Side-chain swaps in a nanobody against a TonB C-terminal domain-containing protein

The target was a TonB C-terminal domain-containing protein from Enterobacteriaceae, with this sequence: MKKTLPLVCAVLISNVAFAIENKEEISPVRISCPFPYYPAYAMANKISGIVTYFATVNEKGEVTSVATTGTEIFFRETRSAIRKCKFEPGRPGIARGTIRFRPSQP

The starting nanobody, numbered sequentially along its chain, was: QVQLQESGGGLVQAGGSLRLSCAASGSTSGLNYRGWYRQAPGKQRELVAVIIFEELTYADSVKGRFTISRDNAKNTVYLQMDSLRPEDTAVYYCNAYRFFPGPRDYWGQGTQVTVSS

Predicted starting complex, target first:
Amino acid sequence: MKKTLPLVCAVLISNVAFAIENKEEISPVRISCPFPYYPAYAMANKISGIVTYFATVNEKGEVTSVATTGTEIFFRETRSAIRKCKFEPGRPGIARGTIRFRPSQP
Amino acid sequence: QVQLQESGGGLVQAGGSLRLSCAASGSTSGLNYRGWYRQAPGKQRELVAVIIFEELTYADSVKGRFTISRDNAKNTVYLQMDSLRPEDTAVYYCNAYRFFPGPRDYWGQGTQVTVSS
């Protein structure tokens, strides 16, 4: 069964979200972040993992704290890198992200 | 499969207090990011307070006046709002964020808080 869309074209596809550009931004806007260093023990033992981080960003766009979850051996380097991120001023909130750590392949 | 329901909003005079509740139901295990956002008419939705695991974060505009807390037995998060100001007037939305197995936001339908001068 095909979906029947009301014609409208002026009205061709009136149910398409052309009028629904509700740009609700709940996350700070990232300007730059350094990459985290790979922990030496993890690199030597070819340990990979994923860290999810939550960075608190103030009105000036600065990171004031970082919470992490996931593969614990990578937490310290993730927090260190994310604390150095810069965000646009005026959009305080919680920046969320995921970093995948994979050791280099020869 | 998480539903969030806010309650406790209403009309209050400046300087007054309200307590909002956000009950979670459905598949709530591992739901360690719980918080409150608010949106005044014509403004962007903004963070008010969030609990991420055991760490609490507050917007600067509410520090010292608002307290977020959690009752794990009831799967409920609270926002105690004291010393309310007219600029706190907004629709308050509770939020939960699940990052495993993949990222997903859950939002309540909102509860109106109106602070009259």
């Amino acid at each position: 069964m095909k979906k029947t869309l009301p014609l409208v074209c002026a009205v061709l596809i009136s149910n398409v979200a052309f009028a629904i550009e509700n740009k609700e931004e709940i996350s700070p806007v990232r300007i730059s972040c350094p990459f985290p260093y790979y922990p030496a023990y993890a690199m030597a033992n070819k340990i990979s993992g994923i860290v999810t981080y939550f960075a608190t960003v103030n009105e000036k766009g600065e990171v004031t704290s970082v919470a992490t979850t996931g593969t614990e051996i990578f937490f310290r380097e993730t927090r260190s890198a994310i604390r150095k991120c810069k965000f646009e001023p005026g959009r305080p909130g919680i920046a969320r992200g995921t970093i995948r750590f994979r050791p280099s392949q020869p | 499969q998480v539903q969030l329901q806010e309650s406790g909003g209403g009309l209050v005079q400046a300087g007054g207090s309200l307590r909002l509740s956000c009950a979670a139901s459905g598949s709530t295990s591992g739901l360690n990011y719980r918080g409150w956002y608010r949106q005044a008419p014509g403004k962007q939705r903004e963070l008010v307070a969030v609990i991420i695991f055991e760490e609490l974060t507050y917007a600067d505009s509410v520090k010292g006046r608002f307290t977020i807390s959690r009752d794990n037995a009831k799967n409920t998060v609270y926002l105690q709002m004291d010393s309310l100001r007219p600029e706190d007037t907004a629709v308050y939305y509770c939020n939960a964020y699940r990052f495993f197995p993949g990222p997903r936001d859950y939002w309540g339908q909102g509860t109106q808080v109106t602070v009259s001068s």

Nothing was measured at the bench, and every structure and outcome described here is a computational prediction.

The first mutant combined N32D in CDR1 with E55I and T57Y in CDR2, and predicted binding was much weaker than for the starting nanobody, which remained the template. Binder N32 had made no lasting contact, while E55 had only grazed target A67, and T57 target T56 and I94. The mutant could not be placed reliably on the target, and those sparse contacts did not explain why.

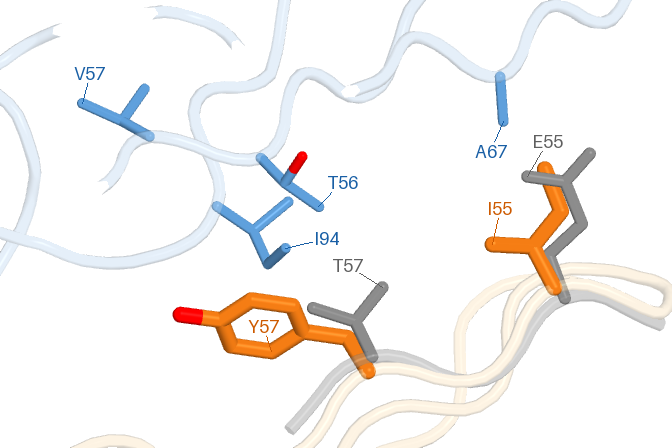
T57Y and E55I near target T56, V57, A67 and I94, with old side chains gray, new ones orange and target residues blue. Dashes in these pictures mark polar contacts in a single prediction; a bond that most other predictions lack is treated as absent in the text.

Swapping Y33R in CDR1 along with F99I and D105F in CDR3 was predicted to be highly deleterious. Binder Y33 had rested against target F54, I94 and R96 and hydrogen-bonded to R96, D105 had formed a salt bridge with that arginine, and F99 had covered target T52, F54 and T69. No dependable pose emerged. Putting a positive charge beside target R96 while removing its acidic partner was a plausible cause.

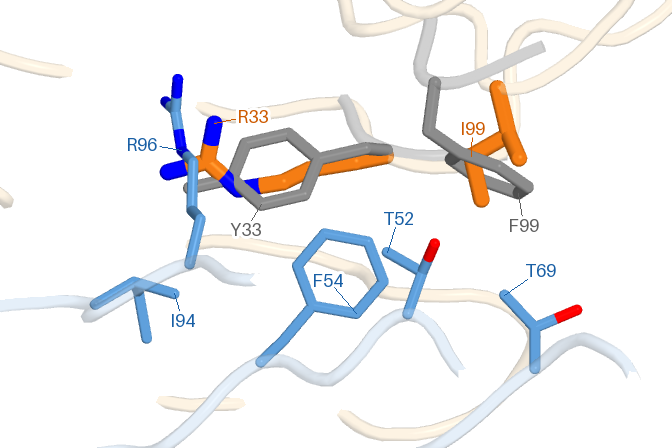
F99I and Y33R, overlaid on the template's pose, with target T52, F54, T69, I94 and R96.

F53I and T57I in CDR2, with N95S in CDR3, were predicted to be very damaging. Binder F53 had leaned on target T69, whereas T57 and N95 had only brushed the target, the latter at R96. The mutant's placement was uncertain, perhaps because branched isoleucine could not reproduce the flat face of the phenylalanine.

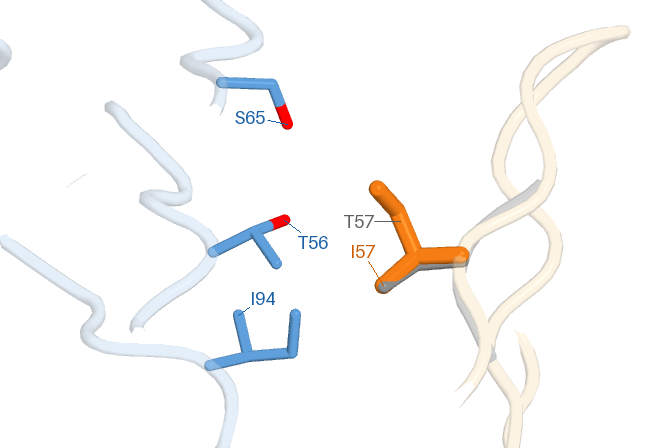
T57I, overlaid on the template's pose, with target T56, S65 and I94.

With F53A, Y97H and F99V, predicted binding fell sharply and no convincing complex formed. In CDR3, binder Y97 had lain against target F54 and R96, where an aromatic ring suits both the neighboring ring and the arginine's flat, charged end. All three swaps shrank aromatic side chains, probably leaving too little surface against the target strands around F54 and T69.

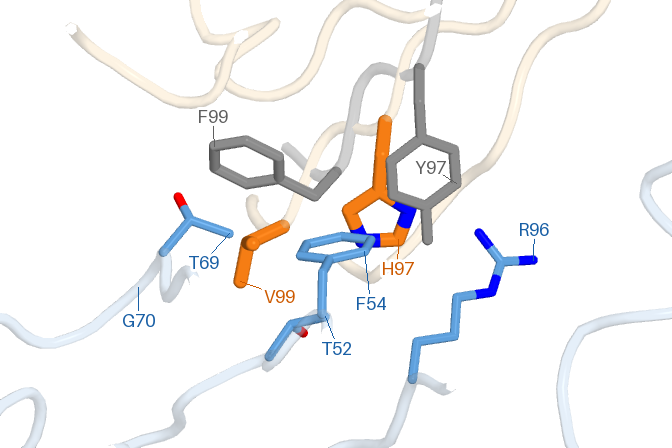
F99V and Y97H near target T52, F54, T69 and R96.

The mutant carrying I52L, T57H and Y97W was also predicted to be strongly deleterious, and its pose was unresolved. Binder I52, in CDR2, had sat against target F54 and I94, while T57 had been marginal. Leucine kept the hydrophobicity and tryptophan the aromaticity, so shape may have mattered at this patch as well as chemical class.

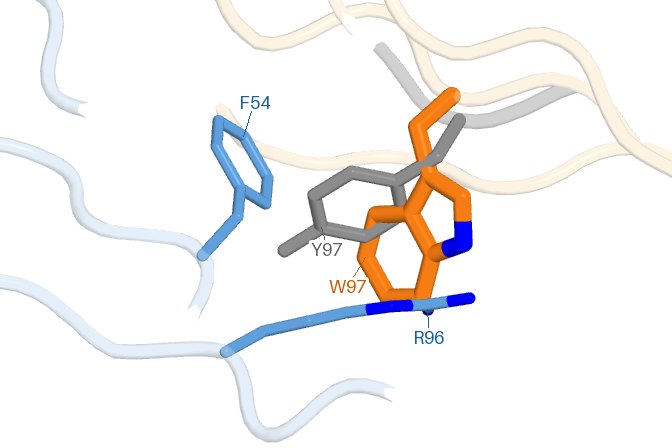
Y97W, overlaid on the template's pose, with target F54 and R96.

N32D and R34M in CDR1, together with F99Q, were predicted to be beneficial, and this mutant became the template. Binder D32 now touched target F54. Q99 gave up phenylalanine's contacts with target F54 and T69 but kept T52, reached T98 and hydrogen-bonded to N22, surroundings that suit a polar amide. Position 34 made no stable contact as either residue.

The nanobody also shifted, so that its F53 gained target F54 and A67 and its T57 hydrogen-bonded to target T56. Binder Y33 stopped packing against target R96 but kept the hydrogen bond, and framework R45 left target I26. No single swap could be credited, although N32D had appeared in the unfavorable first mutant, so its value probably depended on its company.

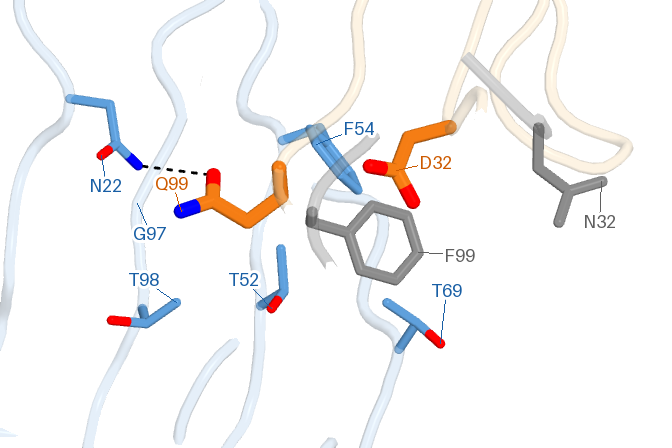
F99Q and N32D near target N22, T52, F54, T69 and T98.

Against this template, D32Y, F53L and D105G made predicted binding far weaker, with no trustworthy pose. Binder D32 had adjoined target F54, and F53 had spanned target F54, A67 and T69. Glycine at 105 removed a negative charge from near target E24, but also the salt bridge to target R96. Losing that bridge and the ring at 53 may have outweighed any relief of repulsion.

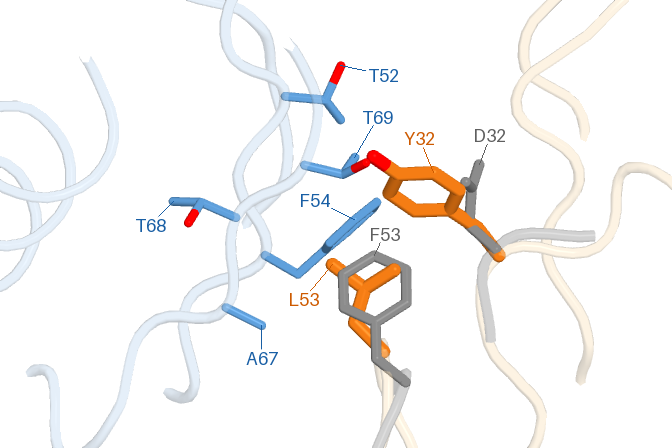
F53L and D32Y, overlaid on the template's pose, with target T52, F54, A67 and T69.

Y33L, Y97D and D105L together were predicted to be severely damaging, and the binder found no well-defined position. These swaps replaced the hydrogen-bond partner, the aromatic neighbor and the salt-bridge partner of target R96, and took both tyrosine rings away from target F54. The new aspartate at 97 apparently could not compensate.

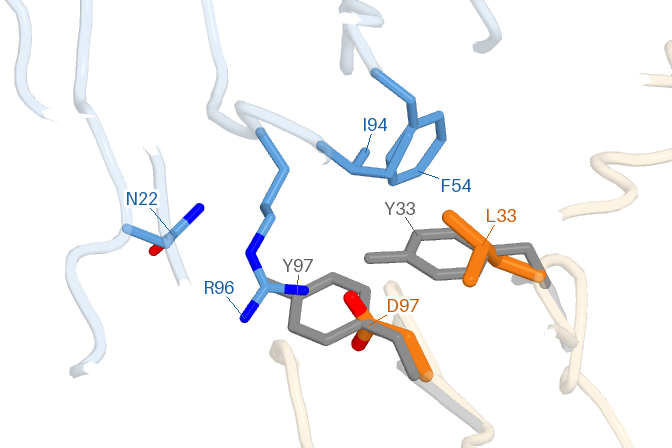
Y97D and Y33L, overlaid on the template's pose, with target F54, I94 and R96.

Predicted binding was much weaker for D32T, Y97V and Q99V, again without a credible complex. Binder D32 and Y97 had both met target F54, and Q99 had extended to target N22, T52 and T98. The replacements were short and branched near the backbone. Valine probably lacked the reach of either CDR3 residue, and it offered no side-chain hydrogen bond.

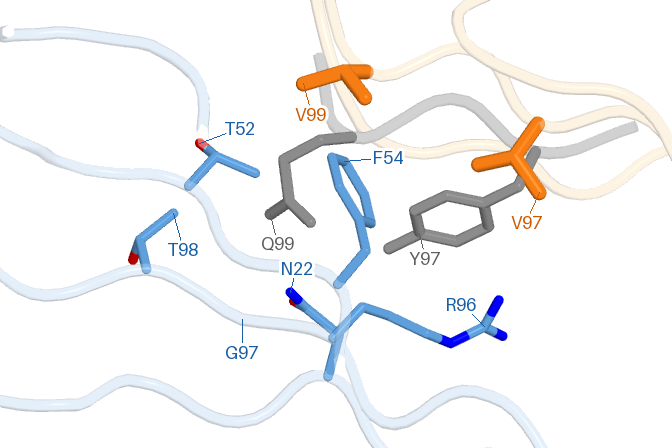
Q99V and Y97V, overlaid on the template's pose, with target N22, F54, R96 and T98.

The combination of D32Y, E55Y and the CDR3 swap P103E was predicted to be highly deleterious. Binder Y32 still met target F54, and Y55 settled on target A67 where glutamate had only skimmed S65. E103 lost proline's contact with target N22. In the shifted pose, binder Q99 hydrogen-bonded to target T52, but binder V50 and I52 left target I94 and binder F53 left target F54. The larger side chains may have won peripheral contacts at the expense of the hydrophobic center.

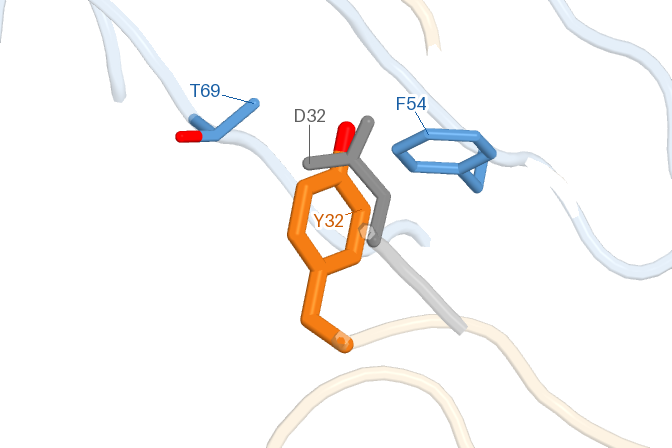
D32Y with target F54 and T69, the template overlaid on the mutant's pose.

Introducing Y33K, V50I and P103Q weakened predicted binding greatly and left the placement in doubt. Binder V50, in CDR2, had shared target I94 with Y33, and P103 had touched target N22. Lysine, like arginine earlier, probably repelled target R96 while removing the ring from F54. Any crowding by the larger isoleucine could not be judged separately.

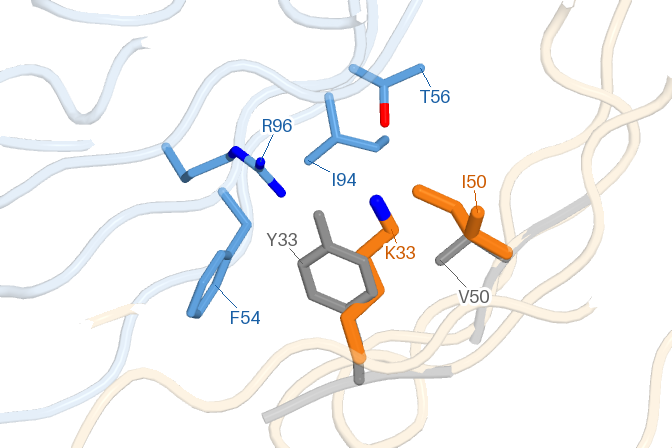
Y33K and V50I, overlaid on the template's pose, with target F54, I94 and R96.

E55I and T57Y, joined by F100Y in CDR3, were predicted to be advantageous, and this mutant became the new template. Binder I55 nestled against target S65 and A67, small residues that leave room for a nonpolar side chain. Y57 kept threonine's packing on target T56 but traded the hydrogen bond there for one to the backbone of target V57. Y100, much like the phenylalanine before it, only skimmed target I50, T52 and T98.

As the pose adjusted, binder Q44 took up contact with target I26, binder Y37 lost it, and binder Q99 and P103 left target N22. The new contacts pointed to CDR2 as the likely source of the gain. Yet both CDR2 swaps had been in the first mutant, alongside N32D, so they seemed to need one or more of R34M, F99Q and F100Y.

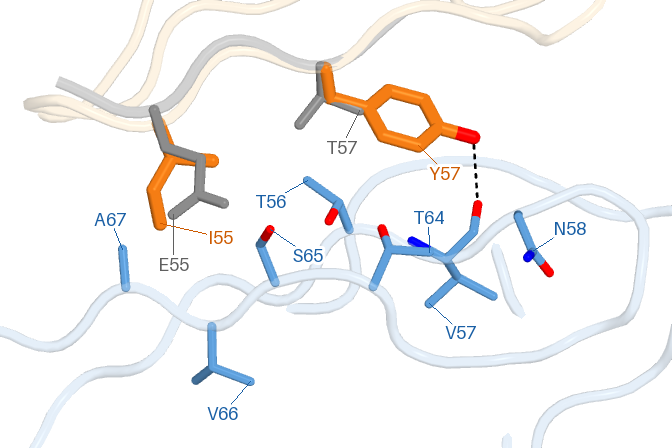
T57Y and E55I with target T56, V57, S65 and A67, the previous template overlaid on the mutant's pose.

D32N, Y57F and the CDR3 swap R104K were predicted to be very damaging. Binder N32 no longer touched target F54, and F57 lay against target T56 and I94 without a hydroxyl to bond to the target backbone. Position 104 had no lasting contact before or after. The pose moved and binder F53 lost target F54 and A67, suggesting that small polar groups had helped to seat the loops.

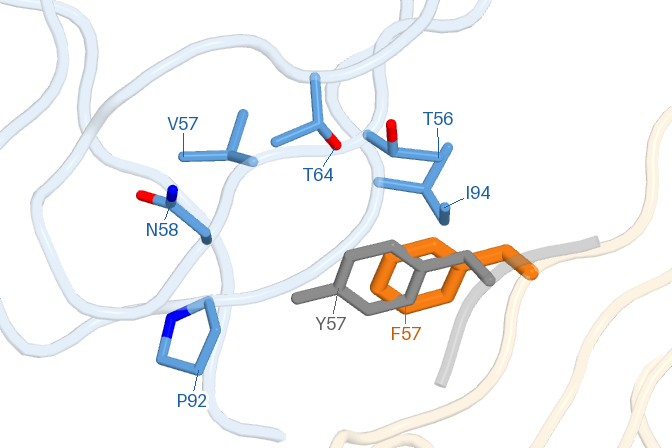
Y57F near target T56, V57, P92 and I94.

For L56I, Y57T and Y100G, predicted binding was far weaker. Binder position 56, in CDR2, stayed off the target, and G100 lost tyrosine's faint contacts. T57 still met target T56 but hydrogen-bonded to target S65 instead of the V57 backbone. The pose shifted, restoring packing of binder Y33 on target R96 and binder R45 on target I26, while binder I55 left target S65 and Q44 left I26. Threonine may have been too short to hold the template's arrangement, and glycine may have loosened CDR3.

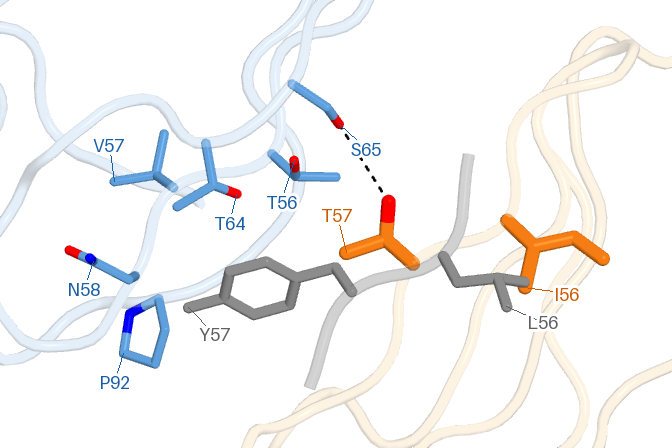
Y57T and L56I near target T56, V57, T64 and S65.

The swaps Y57F, Y97F and P103F were predicted to be strongly deleterious, and no reliable pose was found. Binder Y57 again lost the hydroxyl needed to bond to the target backbone. Y97 kept its ring, so its packing on target F54 and R96 offered no obvious explanation. P103 had been clear of the target, though replacing a proline can reshape a loop.

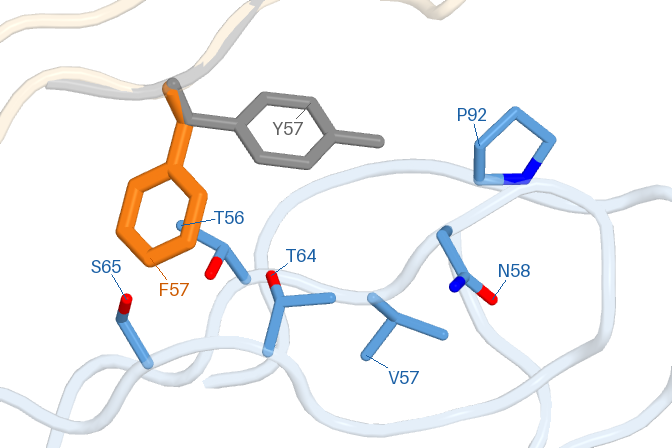
Y57F, overlaid on the template's pose, with target T56, V57, T64 and S65.

Predicted binding dropped steeply with D32N, I55E and Y100A, which gave no settled complex. The first two swaps restored starting residues where the template had packed against target F54, S65 and A67, and alanine trimmed a lightly engaged ring. A charged glutamate probably suited target A67 less well than isoleucine, although earlier templates had accommodated it.

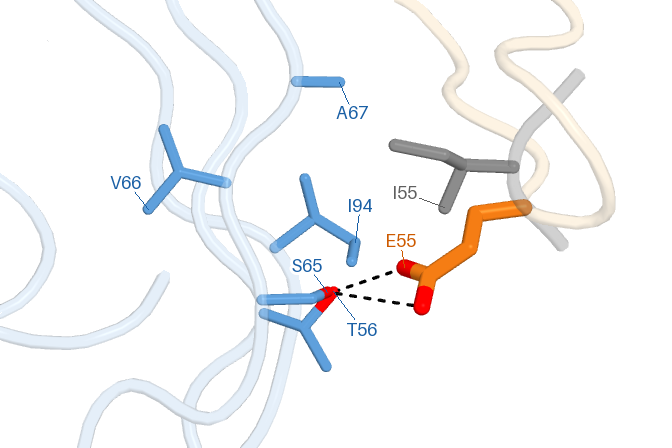
I55E near target T56, S65, V66 and A67.

Y33R, Y57F and R104I were predicted to be severely damaging, leaving the pose undetermined. Binder R104 had stood clear of the target. The likelier causes were a positive charge replacing Y33 beside target F54, I94 and R96, and the missing hydrogen bond from binder position 57 to the target backbone.

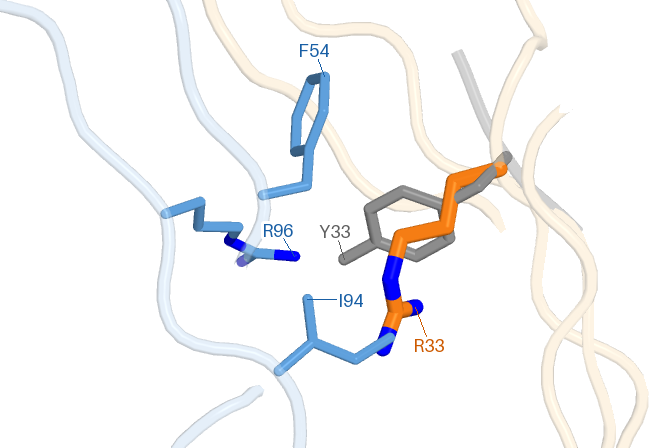
Y33R, overlaid on the template's pose, with target F54, I94 and R96.

The best design overall carried N32D, R34M, E55I, T57Y, F99Q and F100Y. Its predicted binding was much stronger than the starting nanobody's, and its interface was modelled with confidence. Its sequence was: QVQLQESGGGLVQAGGSLRLSCAASGSTSGLDYMGWYRQAPGKQRELVAVIIFEILYYADSVKGRFTISRDNAKNTVYLQMDSLRPEDTAVYYCNAYRQYPGPRDYWGQGTQVTVSS

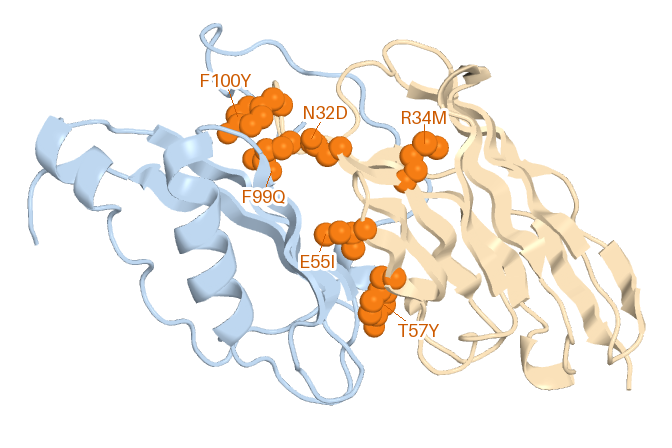
The whole final complex, with the target pale blue, the binder pale orange and side chains that differ from the start as orange spheres.

The predictions favored a binder centered on target F54, I94 and R96. Aromatic binder residues Y33, F53 and Y97 surrounded F54, with D32 alongside, while aliphatic L47, V50 and I52 covered I94. Target R96 was served by a hydrogen bond from Y33, the ring of Y97 and the negative charge of D105.

Around that center, the predictions favored nonpolar isoleucine at binder position 55 against target S65 and A67, tyrosine at 57 to reach the backbone of target V57, and glutamine at 99 beside target T52. Framework Y37, Q44 and R45 held target E25 and I26, with R45 forming a backbone-to-backbone hydrogen bond to I26.

They disfavored a positive charge at binder position 33, replacing Y33, F53, Y97 or D105, removing the hydroxyl of Y57, and a bulky ring at 32. Because every mutant combined several swaps, these preferences remained inferences, best supported where different mutants agreed.